Mutating a minibinder against archaeal translation initiation factor 1A

The target, archaeal translation initiation factor 1A: MAESSKKNKKGNRHSHNRPDEKIRLPKGEELFGIVDTRLGMGKSRIRCSDGKERICRVPGALKRRLWVRPNNIVIIKPWEYEGDRKGDILFNYTPIQIKWLKKEGHLKELLEQEEF

The starting binder, an 84-residue helical miniprotein: DVERDKRIVDRQVQKVYEEFLENEEDLESKADAAIFLNAAGGVAHFWIADKIDDDSMGDYFAARFDEMSARAMRRFRRLLRRRQ

Co-folded model of the target and the binder:
Amino acid sequence: MAESSKKNKKGNRHSHNRPDEKIRLPKGEELFGIVDTRLGMGKSRIRCSDGKERICRVPGALKRRLWVRPNNIVIIKPWEYEGDRKGDILFNYTPIQIKWLKKEGHLKELLEQEEF
Amino acid sequence: DVERDKRIVDRQVQKVYEEFLENEEDLESKADAAIFLNAAGGVAHFWIADKIDDDSMGDYFAARFDEMSARAMRRFRRLLRRRQ
Repeated sequence: MAESSKKNKKGNRHSHNRPDEKIRLPKGEELFGIVDTRLGMGKSRIRCSDGKERICRVPGALKRRLWVRPNNIVIIKPWEYEGDRKGDILFNYTPIQIKWLKKEGHLKELLEQEEF
Repeated sequence: DVERDKRIVDRQVQKVYEEFLENEEDLESKADAAIFLNAAGGVAHFWIADKIDDDSMGDYFAARFDEMSARAMRRFRRLLRRRQ
């Protein structure tokens, strides 16, 4: 089984290379999230686009490349077990990507635009 | 050379601050500003990790970024009060 595609688009995009490329969106089980609090040991509490909070971690392979801070907008993948409460952080959006996501309406559920 | 690497990191932190200043008129809330700063910080951190083969520079960056970010947020809060 070959894992040849994991380096295809690891999210290191410089914005100057982006006019034709579609912004990465959550696929399959993936969700948008906004980082609420760092919990230490590579873990963070994340409010996700499905309304659930999850404790998510940066997988070991990504630790040097993903520096996750409060208020980052991320893609997470819920775990197979306890997926309603836990997940992995797979991607961290840039300011330019966040501007586009806002413009397209993808971040409405995550941001403080909701009422009671 | 540690001192050269620190100057490179300092320059990247300053660039994020300048980028923030260039975009602050488009930011409508403290949440927007925090989202911008922290997302830009992630890009800068990735760049530094790619260019500088010294893991201690990540810690140096984090400290300098936090100092800059606090300053940027204080400035932005004052800007918001003057708008309203």

The site on the target includes a stretch from R64 to N72, where three arginines surround the loop residue W67. It extends over T94, P95, I98 and K102 and out to the acidic tail at E114 and E115. All structures and binding effects described here are computed, and none has been measured experimentally. Each design is made from the best one so far, which we call the parent.

Design 1. A62S gives a large predicted improvement over the starting binder. With alanine at this position in helix 3, the binder has no reliable placement on the target. With serine it settles onto the site, and S62 hydrogen bonds to the target's W67 and R69. A methyl group offers nothing to an indole NH or a guanidinium, so the added hydroxyl probably helps fix the orientation. This becomes the parent.

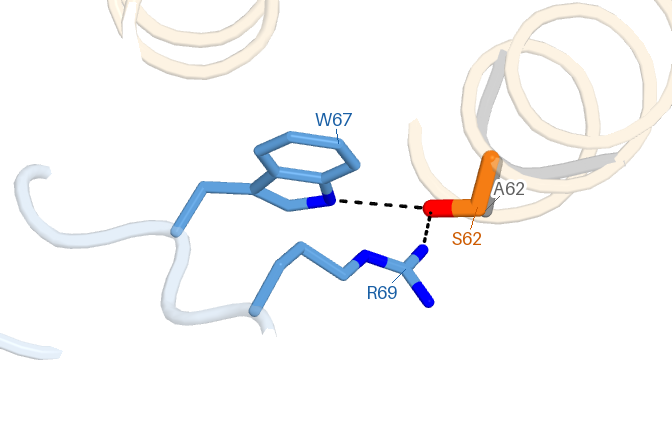
A62S with the old binder laid onto the new pose, showing the old side chain in gray, the new one in orange and target W67 and R69 in blue. Throughout, dashed lines are the polar contacts of just the one model drawn; the text counts only contacts that most of the models share.

Design 2. Modeling suggests that with G42H and A49R the binder loses much of its affinity. In the parent, G42 just grazes target W67, and A49 makes a backbone hydrogen bond with target R64. The variant no longer docks convincingly. Helix 2 may need small residues to approach this closely, though either mutation could be responsible. Neither is kept.

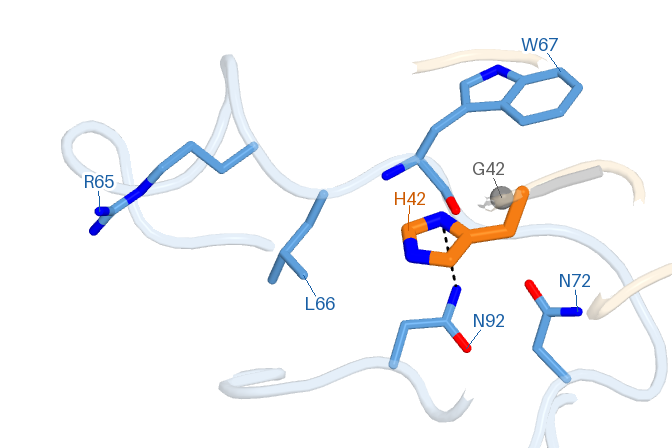
G42H among target R65, L66, W67, N72 and N92.

Design 3. Carrying A31Y and W47H, the binder is predicted to bind far worse than the parent. Both helix 2 positions were marginal contacts, A31 with target E115 and W47 with target E3, yet the complex becomes ill-defined. Losing such light contacts hardly explains the result, and the pair is dropped.

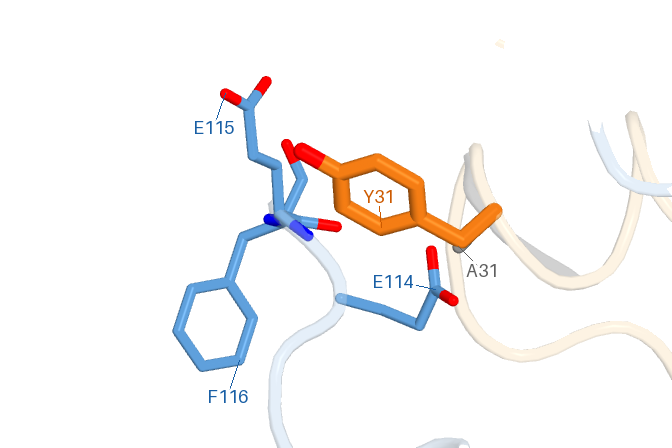
A31Y near target E114, E115 and F116, with the variant laid onto the parent's pose.

Design 4. Engineered into the parent alone, A31Y sharply loosens predicted binding. Again there is no dependable pose, so the tyrosine is damaging without any help from W47H. A rigid, uncharged ring may fit poorly beside the target's acidic tail. The parent stays.

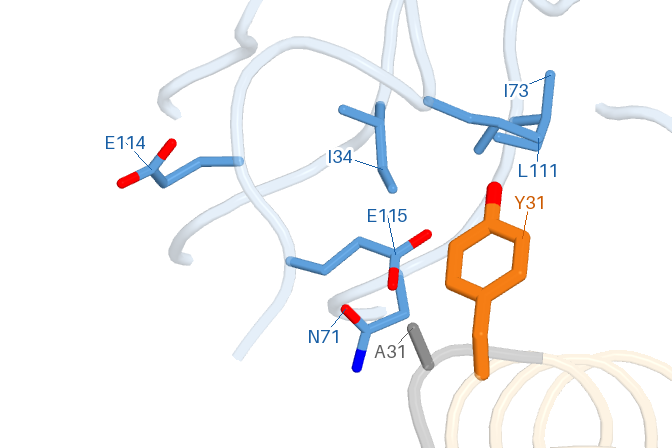
A31Y with target I34, N71, I73, L111, E114 and E115.

Design 5. When introduced together, E22D and H45L severely impair computed binding. E22, on helix 1, has no lasting contact with the target, whereas H45 lies against target W67. Losing that ring contact could explain why the variant has no settled placement, but E22D cannot be excluded. Both are discarded.

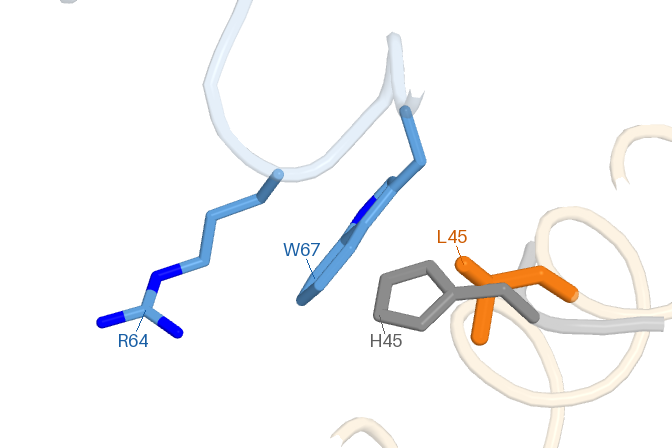
H45L beside target R64 and W67.

Design 6. N38H with F46K scores as essentially no change in predicted binding. H38 keeps the asparagine's contact with target R69 and its backbone-mediated hydrogen bonds with P70 and N72, and adds packing against N71. K46 only brushes target R65, where F46 was packed. The binder also loses I35's contact with N71 and A49's hydrogen bond to R64. Gains and losses may cancel, and the parent is retained.

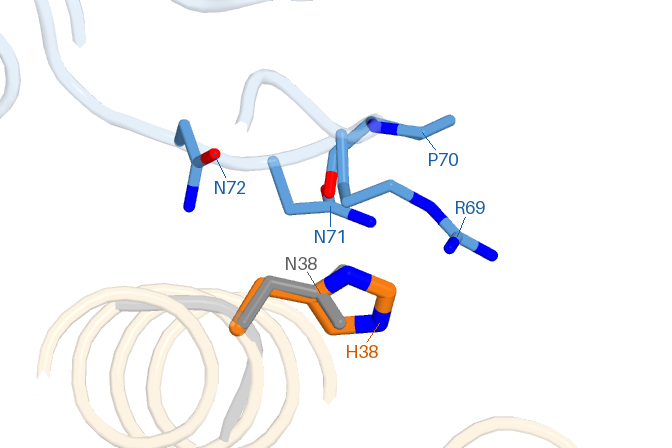
N38H with target R69, P70, N71 and N72.

Design 7. With A44T and F61Y, modeling suggests a large loss of affinity. A44 makes no consistent contact, while F61 on helix 3 packs against target W67. The variant cannot be placed reliably. A hydroxyl might be hard to bury beside the tryptophan, or the branched threonine might disturb helix 2. Neither goes forward.

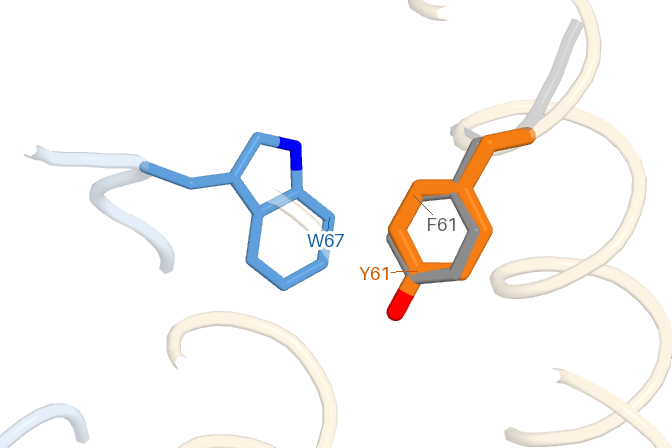
F61Y beside target W67, with the variant laid onto the parent's pose.

Design 8. A binder carrying E22W and H45F is expected to bind much more weakly than the parent. It has no well-defined pose, even though phenylalanine offers target W67 another ring in place of H45. Histidine's polarity or smaller size may matter, but as in design 5, the noncontacting E22 changes too. The parent stands.

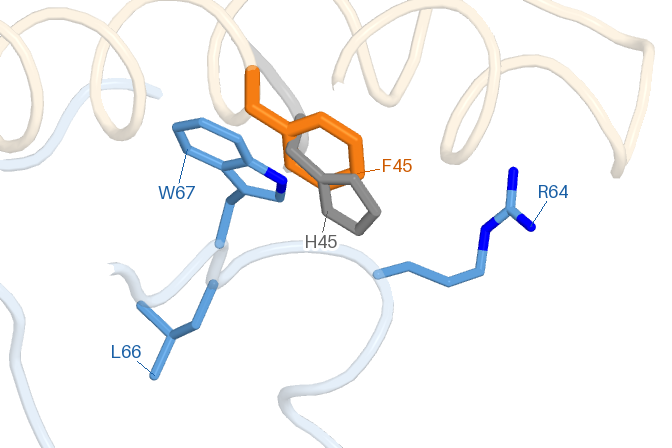
H45F with target R64, L66 and W67.

Design 9. Built into the parent, E22D and D66E greatly weaken modeled binding. E66 keeps the salt bridge that D66 made with target R69, position 22 stays off the interface, and binder N38 even gains a hydrogen bond to R69. These contacts do not explain the loss. Since designs 5 and 8 also alter E22, a role for it within the binder is possible. The pair is set aside.

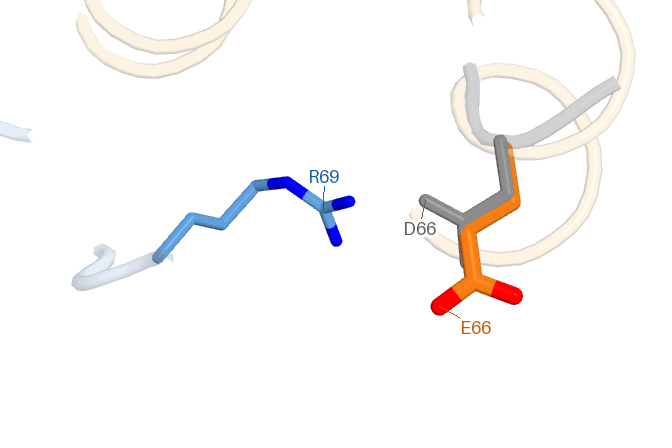
D66E beside target R69.

Design 10. Introducing F36Y and D53Y strongly impairs predicted binding. Y36 still rests on target P95, but Y53, in a binder loop, gives up the aspartate's faint contact with target R64. The binder shifts, losing both the A49 hydrogen bond and the D55 salt bridge to R64, along with the S62 hydrogen bond to W67. Removing an acid near R64 is a plausible trigger, although the mutations are not separated. Neither is kept.

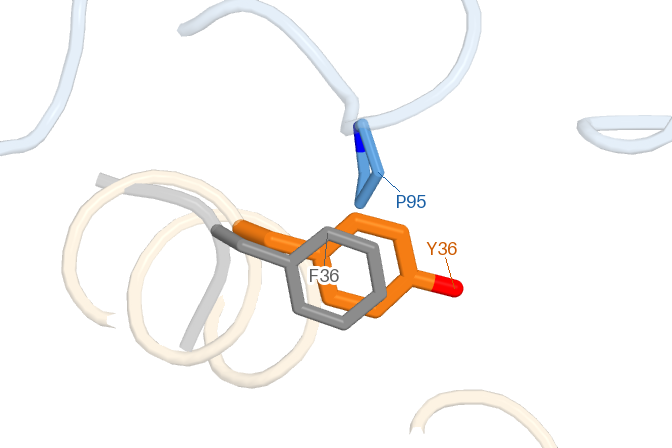
F36Y beside target P95.

Design 11. V43W with D55N is a large computed step back from the parent. V43 was packed against target A2 and T94, and D55 formed a salt bridge with target R64. Tryptophan could crowd the first contact, and asparagine removes the charge needed for the second. Either might account for the uncertain docking, and both are dropped.

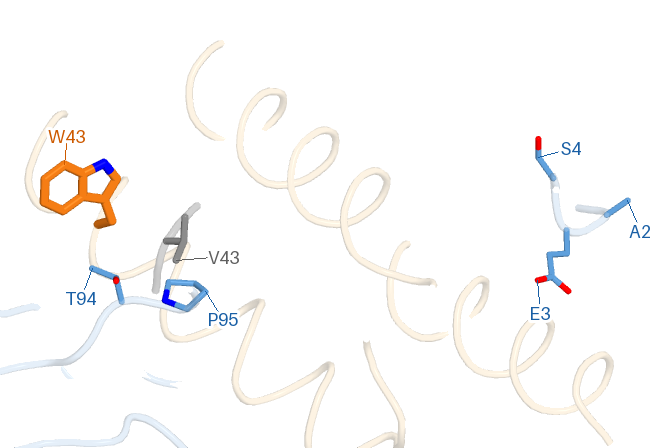
V43W with target A2, E3, S4, T94 and P95.

Design 12. Modeling indicates that E19Q and K30A cost the binder much of its affinity. Neither original residue touches the target consistently, so direct contacts cannot explain the loss of a defined pose. The charges may support the binder's own helices. The parent is unchanged.

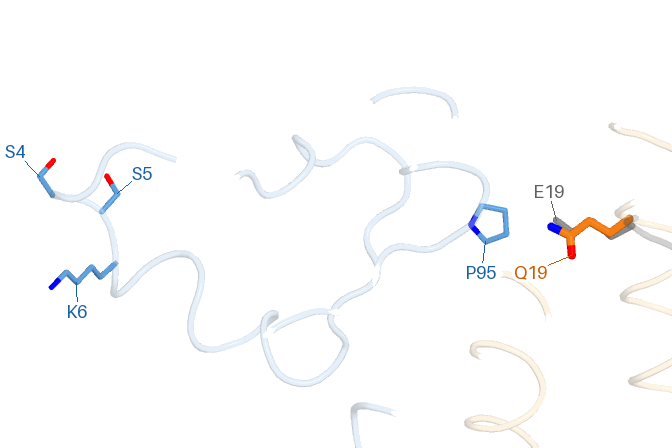
E19Q with target S4, S5, K6 and P95.

Design 13. Carrying A39T and V43M, the binder is predicted to bind far less well. A39 and V43 lie a turn apart on helix 2, both against target T94, with A39 also meeting P95 and V43 meeting A2. Enlarging both leaves no convincing complex, which suggests little spare room here. Neither mutation is retained.

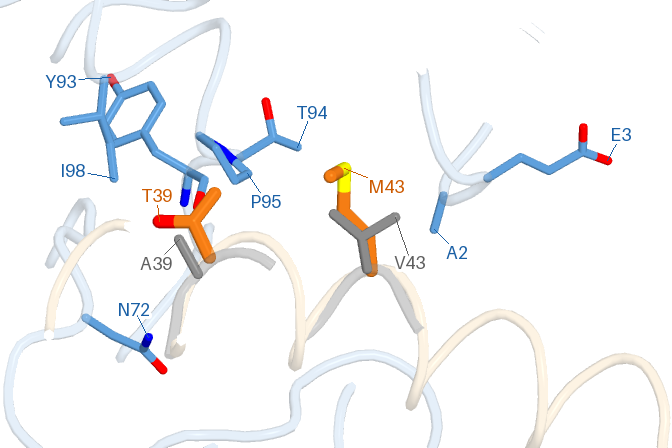
A39T and V43M near target Y93, T94, P95 and I98, with the variant laid onto the parent's pose.

Design 14. Engineered into the parent, A31R and G41Y tighten predicted binding. Where alanine barely reached target E115, R31 forms a salt bridge with it, packs against it and L111, and hydrogen bonds to the L111 backbone. A flexible cation seems to suit the acidic tail better than tyrosine did. Y41 lies across target W67 and R69, whereas glycine only grazed W67. As the binder shifts, N23 gains a hydrogen bond to target K99, N38 trades packing on R69 for a hydrogen bond, and A34 and I35 leave N71, with I35 now meeting I73. Either mutation could drive the gain, and both enter the new parent.

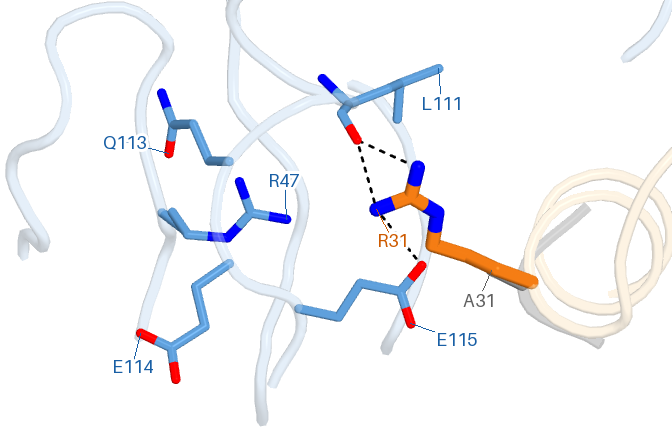
A31R with target R47, L111, Q113, E114 and E115.

Design 15. When introduced into this parent, F46G and E67R impair modeled binding. F46 was spread over target R65, L66 and W67, and glycine retains only a glancing contact with W67. Binder position 67 stays clear of the target, while R31 loses its salt bridge to E115. Lost packing and glycine's poor helix propensity are likely contributors. The pair is not kept.

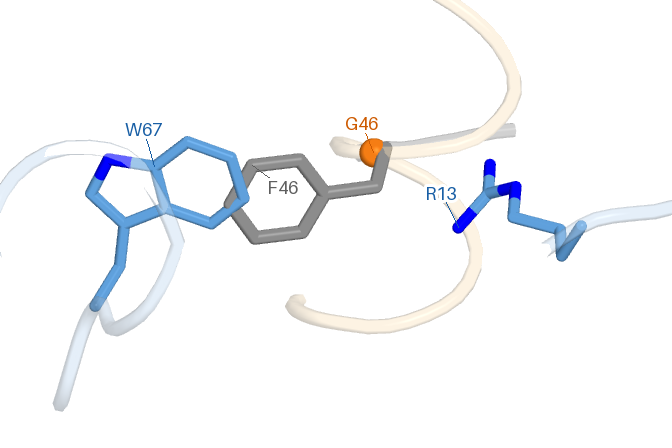
F46G with target R13 and W67, the old binder laid onto the new pose.

Design 16. F46S with K51N is a predicted regression from the parent. Serine likewise just brushes target W67, and position 51 has no steady contact before or after. The pose moves, and R31 loses both its packing and its salt bridge with target E115. With design 15, this suggests that position 46 wants a sizable side chain, which the lysine in design 6 may have supplied. The parent stays.

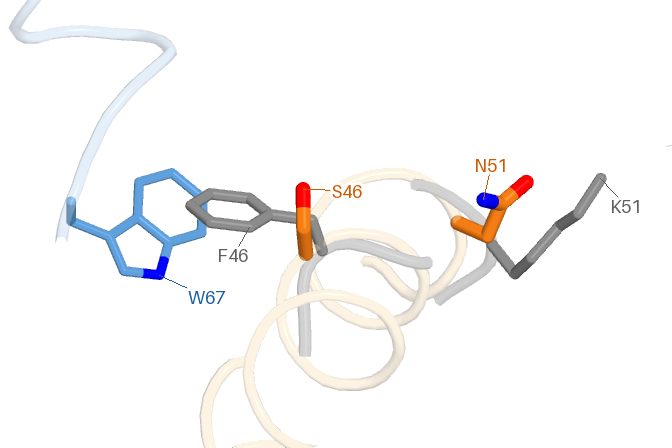
F46S and K51N with target W67, the old binder laid onto the new pose.

Design 17. Modeling suggests that with A34I and Y41G the binder gains affinity. Binder I34 packs against target N71, which alanine scarcely reached, while the restored glycine gives up the tyrosine's packing on W67 and R69. In the shifted pose, I35 returns to N71, and N38 packs on R69 and hydrogen bonds to the P70 backbone. The binder loses N23's bond to K99, R31's packing on L111 and I35's contact with the target's own I34. Better seating of helix 2 along R69 to N71 may outweigh those losses. This becomes the parent.

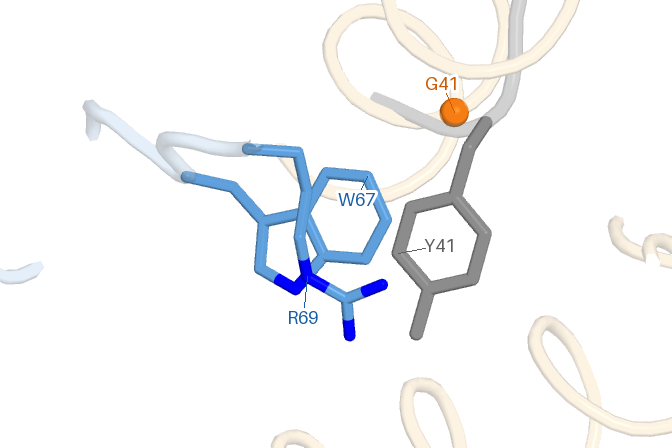
Y41G beside target W67 and R69.

Design 18. Carrying L27F and S62D, the binder is expected to bind about as well as the parent. Loop position 27 stays off the target. D62 keeps the hydrogen bond to target W67 and adds a salt bridge to R69, perhaps of little net value because binder D66 already pairs with that arginine. Neither mutation is adopted.

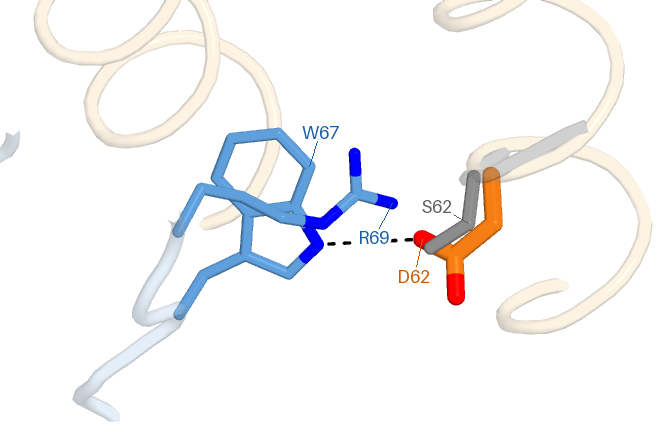
S62D beside target W67 and R69.

The best binder overall is design 17, which differs from the start by A31R, A34I and A62S. It is predicted to bind far better than the start, through a confidently modeled interface.

Its sequence: DVERDKRIVDRQVQKVYEEFLENEEDLESKRDAIIFLNAAGGVAHFWIADKIDDDSMGDYFSARFDEMSARAMRRFRRLLRRRQ

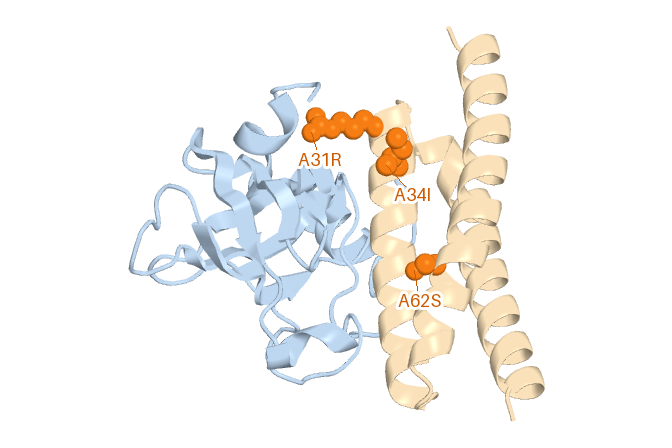
The final complex, with the target in pale blue, the binder in pale orange and side chains that differ from the start as orange spheres.

The predictions favor a binder that surrounds target W67 with the rings of H45, F61 and F65 and offers it a small hydrogen-bonding partner at position 62, either serine or aspartate. That polar group is the one gain traced to a single mutation. Acids meet the target's basic residues: D55 pairs with R64, D66 with R69 and D32 with K102. Backbone hydrogen bonds from binder A49 and I52 also hold R64.

Along helix 2, the models favor isoleucines at 34 and 35 against target N71, asparagine or possibly histidine at 38 to engage P70 and N72, F36 on P95, and a substantial side chain at 46 against R65. At position 31, arginine fares much better than tyrosine, though its role is uncertain: it pairs with target E115 in design 14 but lies near the like charge of R47 in the final model.

The clearest thing to avoid is tyrosine at 31. The other cautions rest on paired mutations and are less certain. The predictions disfavor enlarging the binder's close-fitting residues at 39, 42, 43 and 49, shrinking F46 to glycine or serine, replacing H45, or removing the acids near target R64. Even conservative changes at F61 and D66, and changes to charged residues outside the interface, appear in designs with much weaker predicted binding.